The target is large ribosomal subunit protein uL29 from Puniceicoccales.

Target sequence: MNAKEVAELSLAEIEKKIRDTRHELLELRLRKKTGQLEKSHLLKELRRDVARLETFATSKKKEAVASA

Starting nanobody, numbered sequentially along the chain: DVQLVESGGGLVQPGGSLRLSCAASGRSFSFRPMGWFRQAPGKAREFVVAITSSGRTNDAVSLEGRFTISRDNAKNTVYLQINSLRPEDTAVYYCASSTLGLDGDLSDSEYVLYWGQGTLVTVSS

Folding the sequences together gives this model.
């Protein structure tokens, strides 16, 4: 799912995606620490993606407040 | 932990059609990119087609649109429809996926994190 498509999700859906993505980030960090992650660049990309998702969630919250 | 299991391979005639399935386990299937690769005997594994978590598709131009991917998020399953089969399509077909984040380009195998075991397709008269 790209950034434009994430922007179209509800806040609840974005928050679920963040939770699931953070869980995967933890799993990959553990694999890296034990030498079981061959493609460590994916861990860096995933960290960047979590930060982007959190920014979308913050923007959704601000939009909801502004419209009220 | 993501696991991918392909099925539906077999022997087909040239000009025929075949539908492959990939059953995915693990969390958050609906948020994952999915794709198909193939490896013919004596050749490198090559990209066939991918679908984003939102349903947008990207296919290898050399395959002339004969390969169509679809997904069923309710069943955690990805499909590959292969039409106008040619002997050159004989290969082991692999289901592929990656991380949950924002969708990467699965046409690059360096972005693939999870592979299935493969299913053999043989095109012969």
């Amino acid at each position: 799912m790209n950034a434009k498509e994430v922007a179209e999700l509800s806040l609840a859906e974005i928050e679920k995606k963040i939770r699931d993505t953070r869980h995967e980030l933890l799993e990959l960090r553990l694999r890296k620490k034990t030498g079981q992650l061959e493609k460590s660049h994916l861990l860096k990309e995933l960290r960047r993606d979590v930060a982007r998702l959190e920014t979308f969630a913050t923007s959704k919250k601000k939009e909801a407040v502004a419209s009220a | 932990d993501v696991q991918l299991v392909e099925s539906g391979g077999g022997l087909v005639q040239p000009g025929g059609s075949l539908r492959l399935s990939c059953a995915a386990s693990g969390r958050s299937f609906s948020f994952r990119p999915m794709g198909w690769f193939r490896q013919a005997p004596g050749k490198a594994r090559e990209f066939v087609v991918a679908i984003t978590s939102s349903g947008r598709t990207n296919d290898a131009v050399s395959l002339e649109g004969r390969f169509t991917i679809s997904r069923d998020n309710a069943k955690n399953t990805v499909y590959l429809q292969i039409n106008s089969l040619r002997p050159e399509d004989t290969a082991v077909y692999y289901c592929a996926s990656s991380t949950l984040g924002l969708d990467g380009d699965l046409s690059d195998s360096e972005y693939v994190l999870y592979w299935g075991q493969g299913t053999l397709v043989t095109v012969s008269s």

All structures and changes in binding here come from prediction, with nothing measured.

The first mutant, T99->S in the nanobody's CDR3, is predicted to be harmful. Threonine rests against the target's L46, while serine only grazes L46 and E24. Serine keeps the hydroxyl but lacks the methyl group, so a little hydrophobic packing is probably what goes missing. The starting design remains the template, the best design so far and the basis for the next mutant.

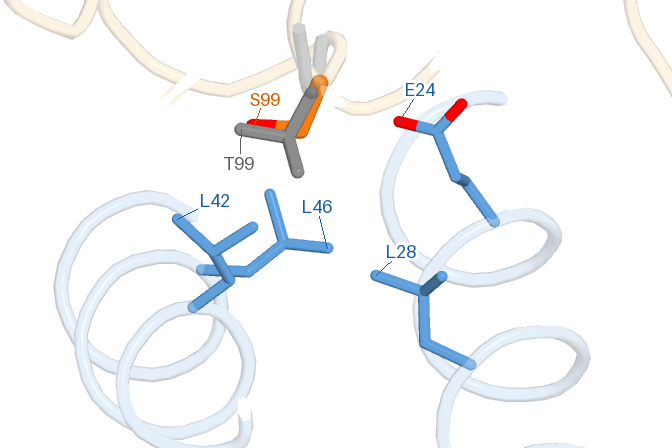
T99->S, with the old side chain in gray, the new one in orange and the target's E24, L28, L42 and L46 in blue. Each close-up shows one of several predicted models, with close polar atoms joined by dashes; a bond that most other predictions lack is treated as absent in the text.

L102->P, also in CDR3, is predicted to be very harmful. Leucine nestles among the target's V6, D49, R52 and L53, and its backbone hydrogen bonds to D49. The proline mutant cannot be placed reliably on the target. Proline has less reach, constrains the loop and has no backbone NH to donate, any of which could matter.

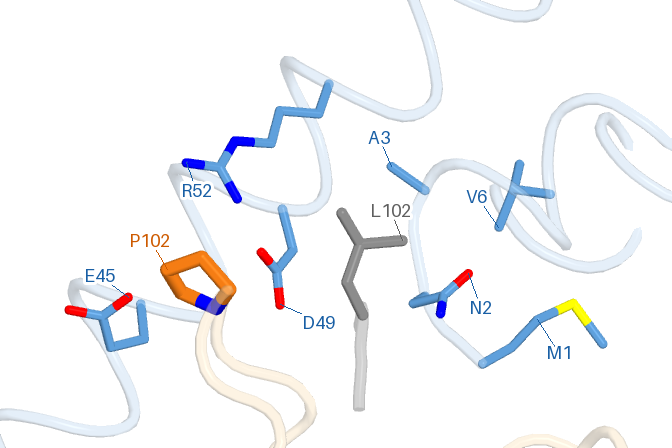
L102->P laid onto the template's pose, near the target's V6, D49 and R52.

L102->Y is likewise predicted to be very harmful. No dependable complex emerges, so there are no new contacts to inspect. A long, flat ring with a polar tip may simply not fit where leucine sits between the target's V6 and L53.

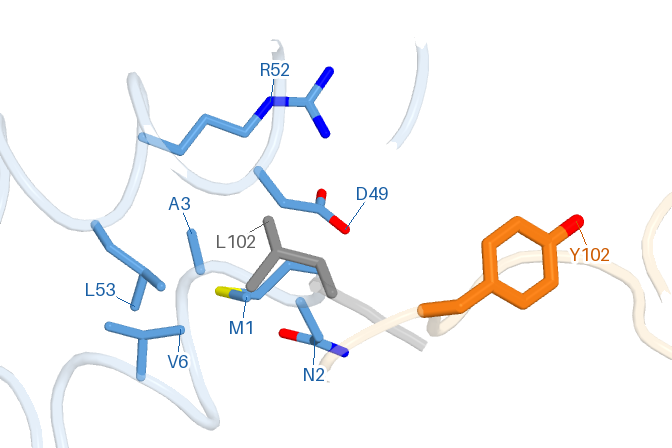
L102->Y with the target's V6, D49, R52 and L53.

With L102->F, the predicted effect is again very harmful, and the binding position is again uncertain. Phenylalanine lacks tyrosine's hydroxyl, so that polar group cannot be the whole problem. Being hydrophobic is apparently not enough at this site, and shape seems to count too.

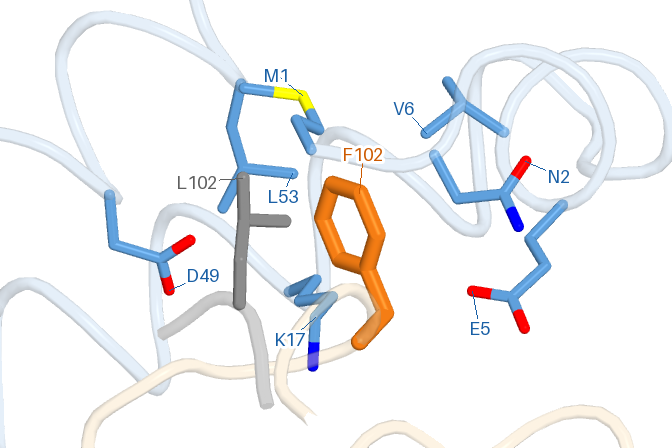
L102->F with the target's V6, K17, D49 and L53.

In CDR1, S28->R is predicted to be harmful. Serine lies against the target's D20 and hydrogen bonds to it. Arginine reaches instead to the target's H23 and forms a salt bridge with E27, while the nanobody's R27 loses its own packing on H23. The new charge pair seems a poor trade for those close contacts.

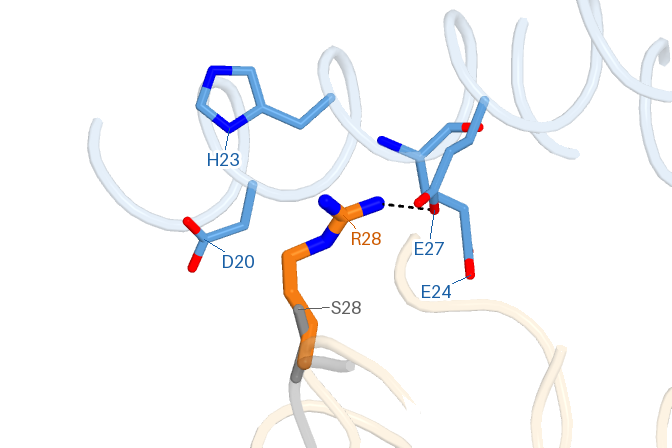
S28->R, with the old nanobody laid onto the new pose, beside the target's D20, H23, E24 and E27.

The CDR3 mutation G104->D is predicted to be helpful. Glycine has no lasting contact with the target, whereas aspartate packs against the target's M1 and hydrogen bonds to its backbone. A carboxylate is a good acceptor for the exposed backbone at the start of a chain, which may explain the gain. This mutant becomes the template.

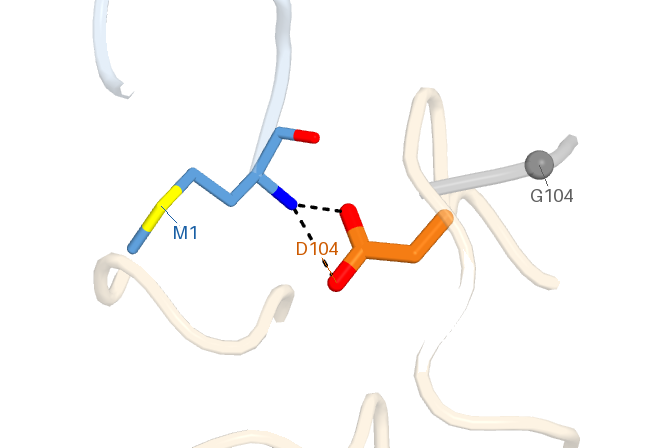
G104->D beside the target's M1.

Adding P33->D in CDR1 is predicted to be helpful as well. Proline makes no consistent contact, but aspartate hydrogen bonds to the backbone of the target's M1, while the nanobody's S53 and D104 lose their bonds to it. Nearby packing shifts too: the nanobody's S54 settles against the target's E5, L102 gains contact with M1, and T99 moves from L46 to L42. The benefit may come from this whole rearrangement. The template now carries both D33 and D104.

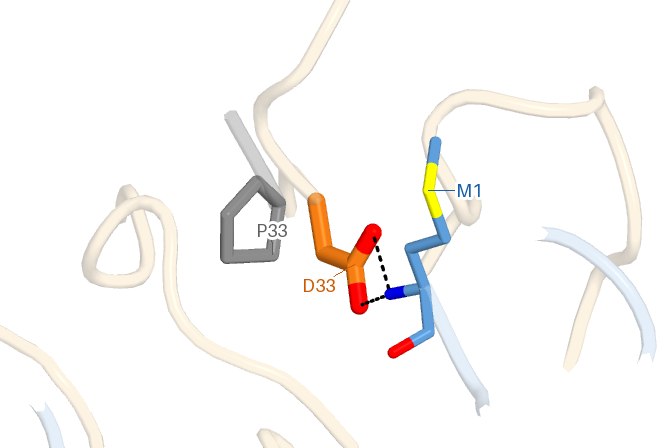
P33->D beside the target's M1.

S54->R in CDR2 is predicted to be very harmful. Serine both touches and hydrogen bonds to the target's E5, and with arginine the complex has no well-defined arrangement. A positive charge next to a glutamate looks attractive, but the nanobody's R56 already pairs with E5 in the starting design, and there may be room here only for a short side chain.

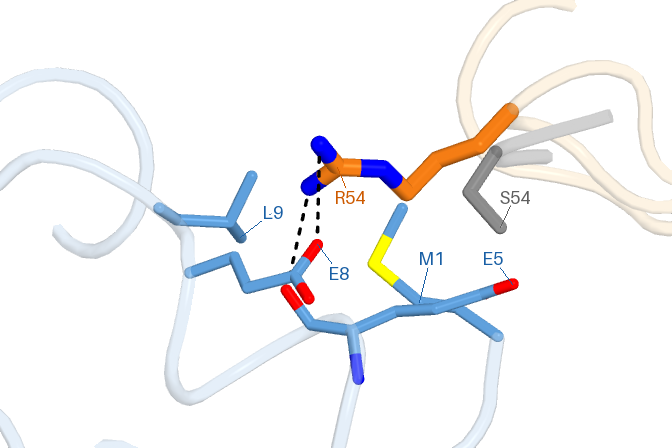
S54->R with the target's M1, E5, E8 and L9.

Two positions away, T52->I is also predicted to be very harmful. Threonine merely brushes the target's E5, yet the isoleucine mutant yields no trustworthy binding geometry. So faint a contact does not explain the loss, though threonine's hydroxyl or smaller size might help CDR2 keep its shape.

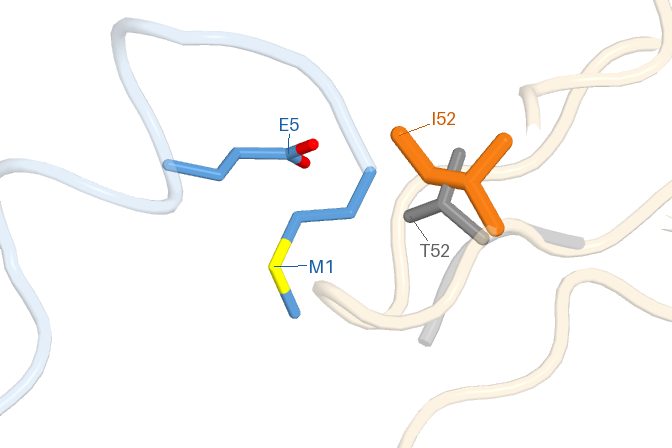
T52->I laid onto the template's pose, near the target's M1 and E5.

E110->G in CDR3 is predicted to be harmless, leaving things about where they were. Glutamate leans on the target's H41 and hydrogen bonds to it through the nanobody's backbone. Glycine gives up the packing but keeps the bond, suggesting that the side chain adds little. With no clear gain, the template keeps E110.

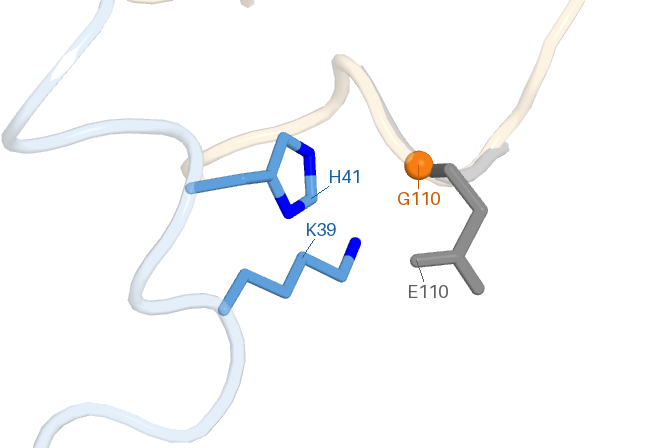
E110->G with the target's K39 and H41.

Back at the CDR3 leucine, L102->G is predicted to be very harmful. All its packing on the target's M1, V6, D49, R52 and L53 disappears, along with the hydrogen bond to D49. Glycine makes a backbone bond to M1 instead, but the nanobody's D33 and D103 lose theirs. Leucine appears both to fill this site and to hold its neighbors in position.

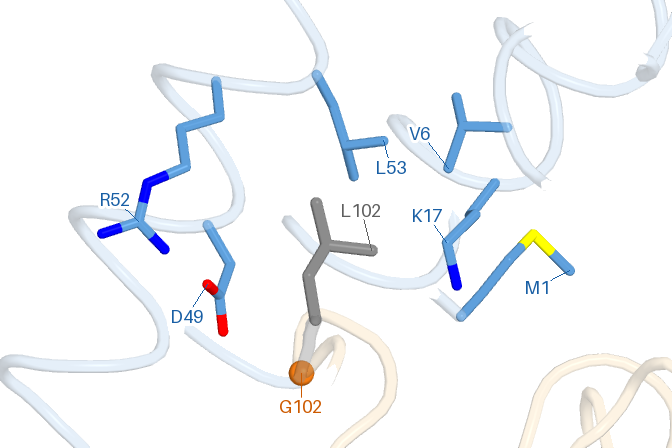
L102->G with the target's M1, V6, D49, R52 and L53.

For D33->Y in CDR1, the predicted effect is very harmful. The aspartate's hydrogen bond to the backbone of the target's M1 is replaced by nothing that can be modelled with confidence. The proline originally here allowed a complex without that bond, so the bulk of tyrosine is probably part of the trouble.

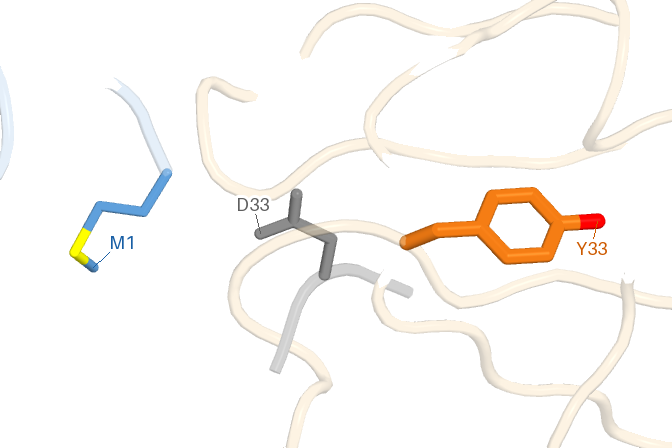
D33->Y beside the target's M1.

D103->S in CDR3 is predicted to be harmless, with no real change overall. Aspartate forms a salt bridge with the target's R52, packs on N2 and makes a backbone hydrogen bond with M1. Serine keeps only the last of these but adds a backbone bond with N2, and the nanobody's D104 bonds to N2 as well. Meanwhile L102 slips off the target's M1, V6 and L53. Gains and losses seem to cancel, and D103 stays in the template.

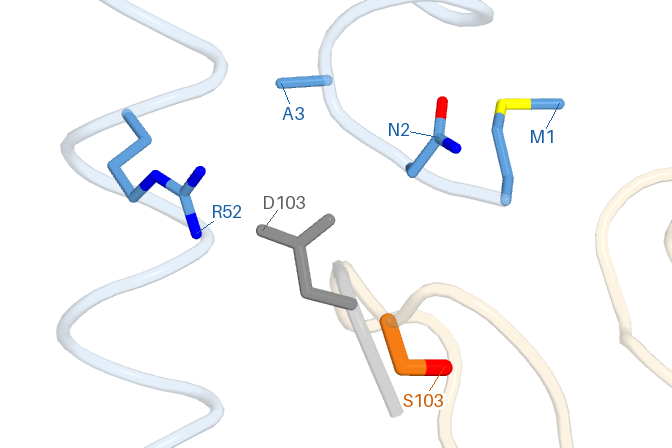
D103->S with the target's M1, N2, A3 and R52.

S28->P in CDR1 is predicted to be harmful. Serine's hydrogen bond and packing with the target's D20 give way to a glancing contact with K16. Arginine and proline are very different residues, yet both abandon D20, which points to that contact as the reason serine does better.

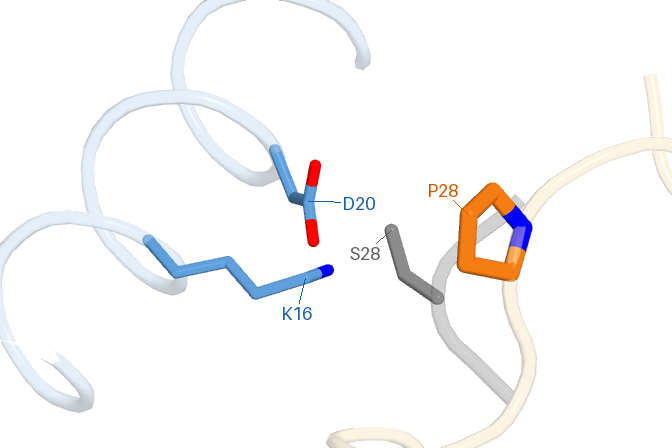
S28->P with the target's K16 and D20.

The CDR3 mutation V112->Y is predicted to be helpful. Both residues make the same backbone hydrogen bond to the target's K39, so the direct contacts do not account for it. Elsewhere, the nanobody's D104 gains a backbone bond with the target's M1 and moves away from the negative E45, although D103 loses its packing on N2 and approaches the equally negative D49. The nanobody's T99 shifts from the target's L42 to E24. Tyrosine may act by adjusting how the loop sits, and it joins D33 and D104 in the template.

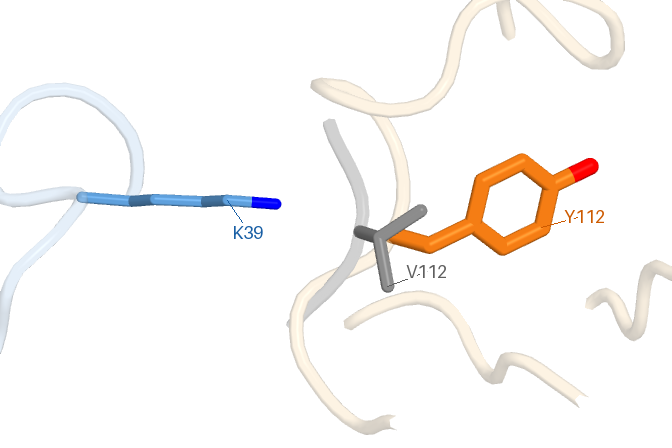
V112->Y beside the target's K39.

Y114->L, at the end of CDR3, is predicted to be very harmful. Tyrosine hydrogen bonds to the target's E24, while leucine, shorter and without a hydroxyl, finds no stable partner. The nanobody's D103 and D104 also lose their backbone bonds with the target's M1, so this tyrosine may help position the whole loop.

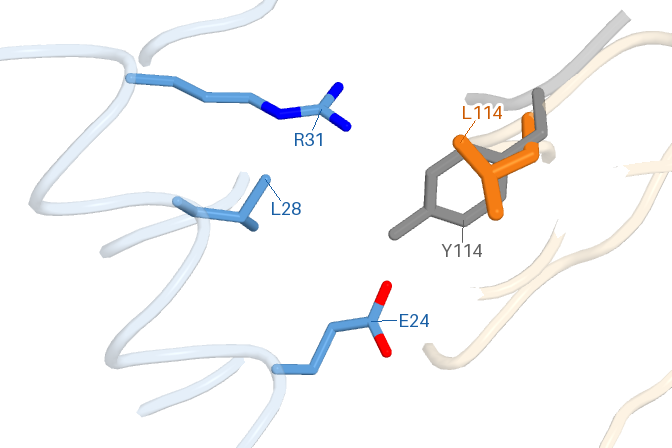
Y114->L with the target's E24, L28 and R31.

L102->H is predicted to be very harmful. Histidine keeps the backbone bond to the target's D49, still packs on D49 and R52, and adds hydrogen bonds to both. However, it loses the hydrophobic M1, V6 and L53. The nanobody's R27 gains a bond to the target's H23, but D103 loses its salt bridge with R52 and D104 its backbone bond with M1. Taken with proline, tyrosine, phenylalanine and glycine, this suggests a site that needs both leucine's shape and its nonpolar character.

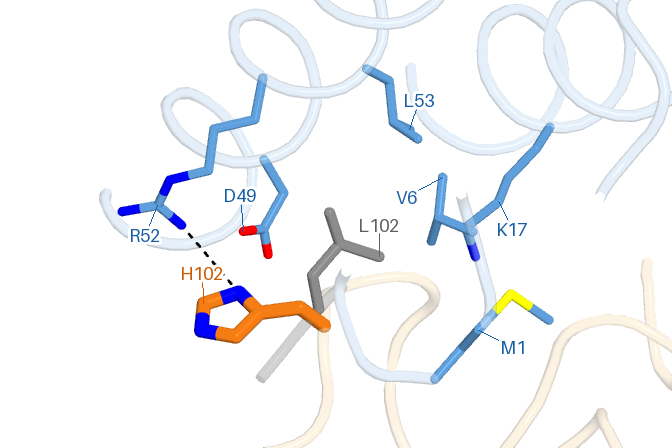
L102->H with the target's M1, V6, D49, R52 and L53.

Y111->F in CDR3 is predicted to be harmful. This tyrosine packs on the target's L42 in the starting design, but in the current template it only skims M1, and phenylalanine keeps no regular contact. The nanobody's T52 gains packing on the target's E5, while T99 leaves E24 and D103 moves away from both D49 and its salt bridge partner R52. Since only a hydroxyl is removed, that group may help organize the loop.

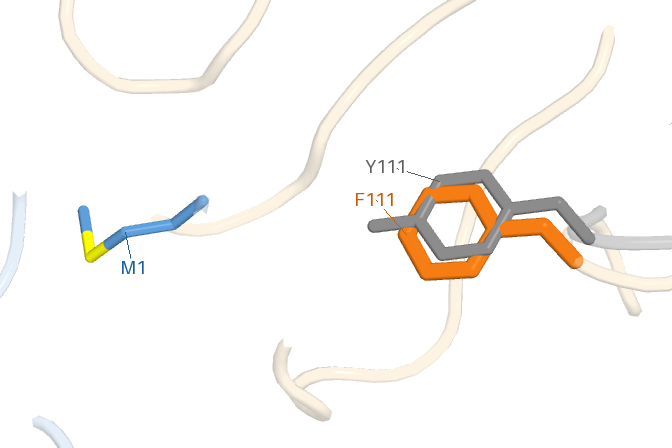
Y111->F near the target's M1.

Y111->M is predicted to be harmful too. Methionine also fails to hold any contact with the target. Once more the nanobody's T52 gains E5 and T99 loses E24, and this time L102 pulls away from the target's M1 and V6. Both replacements lack the hydroxyl and both disturb other CDR3 contacts, consistent with an indirect, supporting role for tyrosine. The template is unchanged.

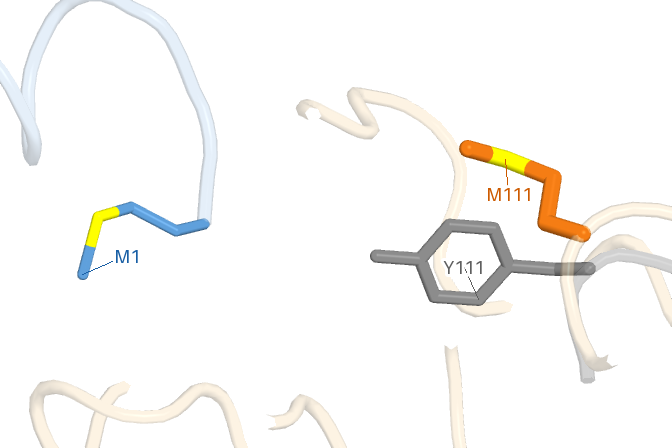
Y111->M near the target's M1.

The best design overall is the starting nanobody with P33->D + G104->D + V112->Y. It is predicted to bind far better than the start, and its interface is modelled with confidence.

Final sequence: DVQLVESGGGLVQPGGSLRLSCAASGRSFSFRDMGWFRQAPGKAREFVVAITSSGRTNDAVSLEGRFTISRDNAKNTVYLQINSLRPEDTAVYYCASSTLGLDDDLSDSEYYLYWGQGTLVTVSS

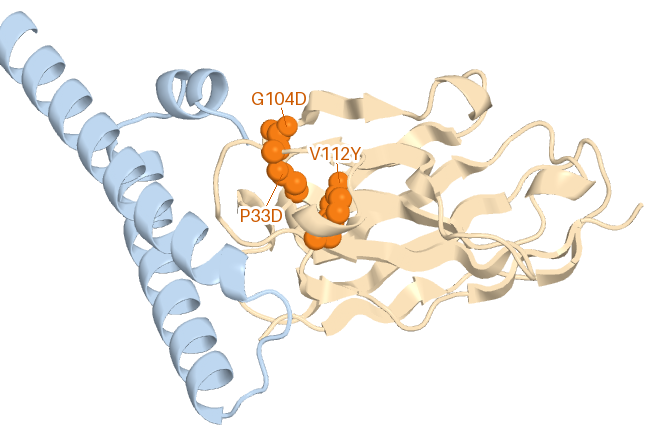
The final complex, with the target in pale blue, the nanobody in pale orange and the side chains of D33, D104 and Y112 as orange spheres.

What the predictions favor against this target is, above all, leucine at nanobody position 102, set among the target's M1, V6, D49, R52 and L53. They also favor aspartates at nanobody positions 33 and 104, which hydrogen bond to the backbone at the start of the target chain. Small hydroxyl side chains suit the contacts with two of the target's acidic residues, with the nanobody's S28 at D20 and S54 at E5, and the nanobody's Y114 supplies a longer reach to the target's E24.

Around this core, the predictions prefer threonine at nanobody positions 52 and 99 and tyrosine at 111 and 112, where some of the benefit seems indirect. Positions 103 and 110 each tolerate the smaller residue tried, with a backbone hydrogen bond surviving in both cases. The nanobody's F31, L100 and L113 add packing in the model, and its D1, R32 and R56 form salt bridges with the target's R31, E24 and E5, though none of these is tested by mutation.

The predictions argue against rings or glycine at 102, a bulky aromatic at 33, proline at 28 and nonpolar replacements at 52, 111 and 114. They also discourage swapping the serines at 28 or 54 for arginine just because an acidic target residue is close by. On this surface, a close fit appears to be worth more than an extra opposite charge.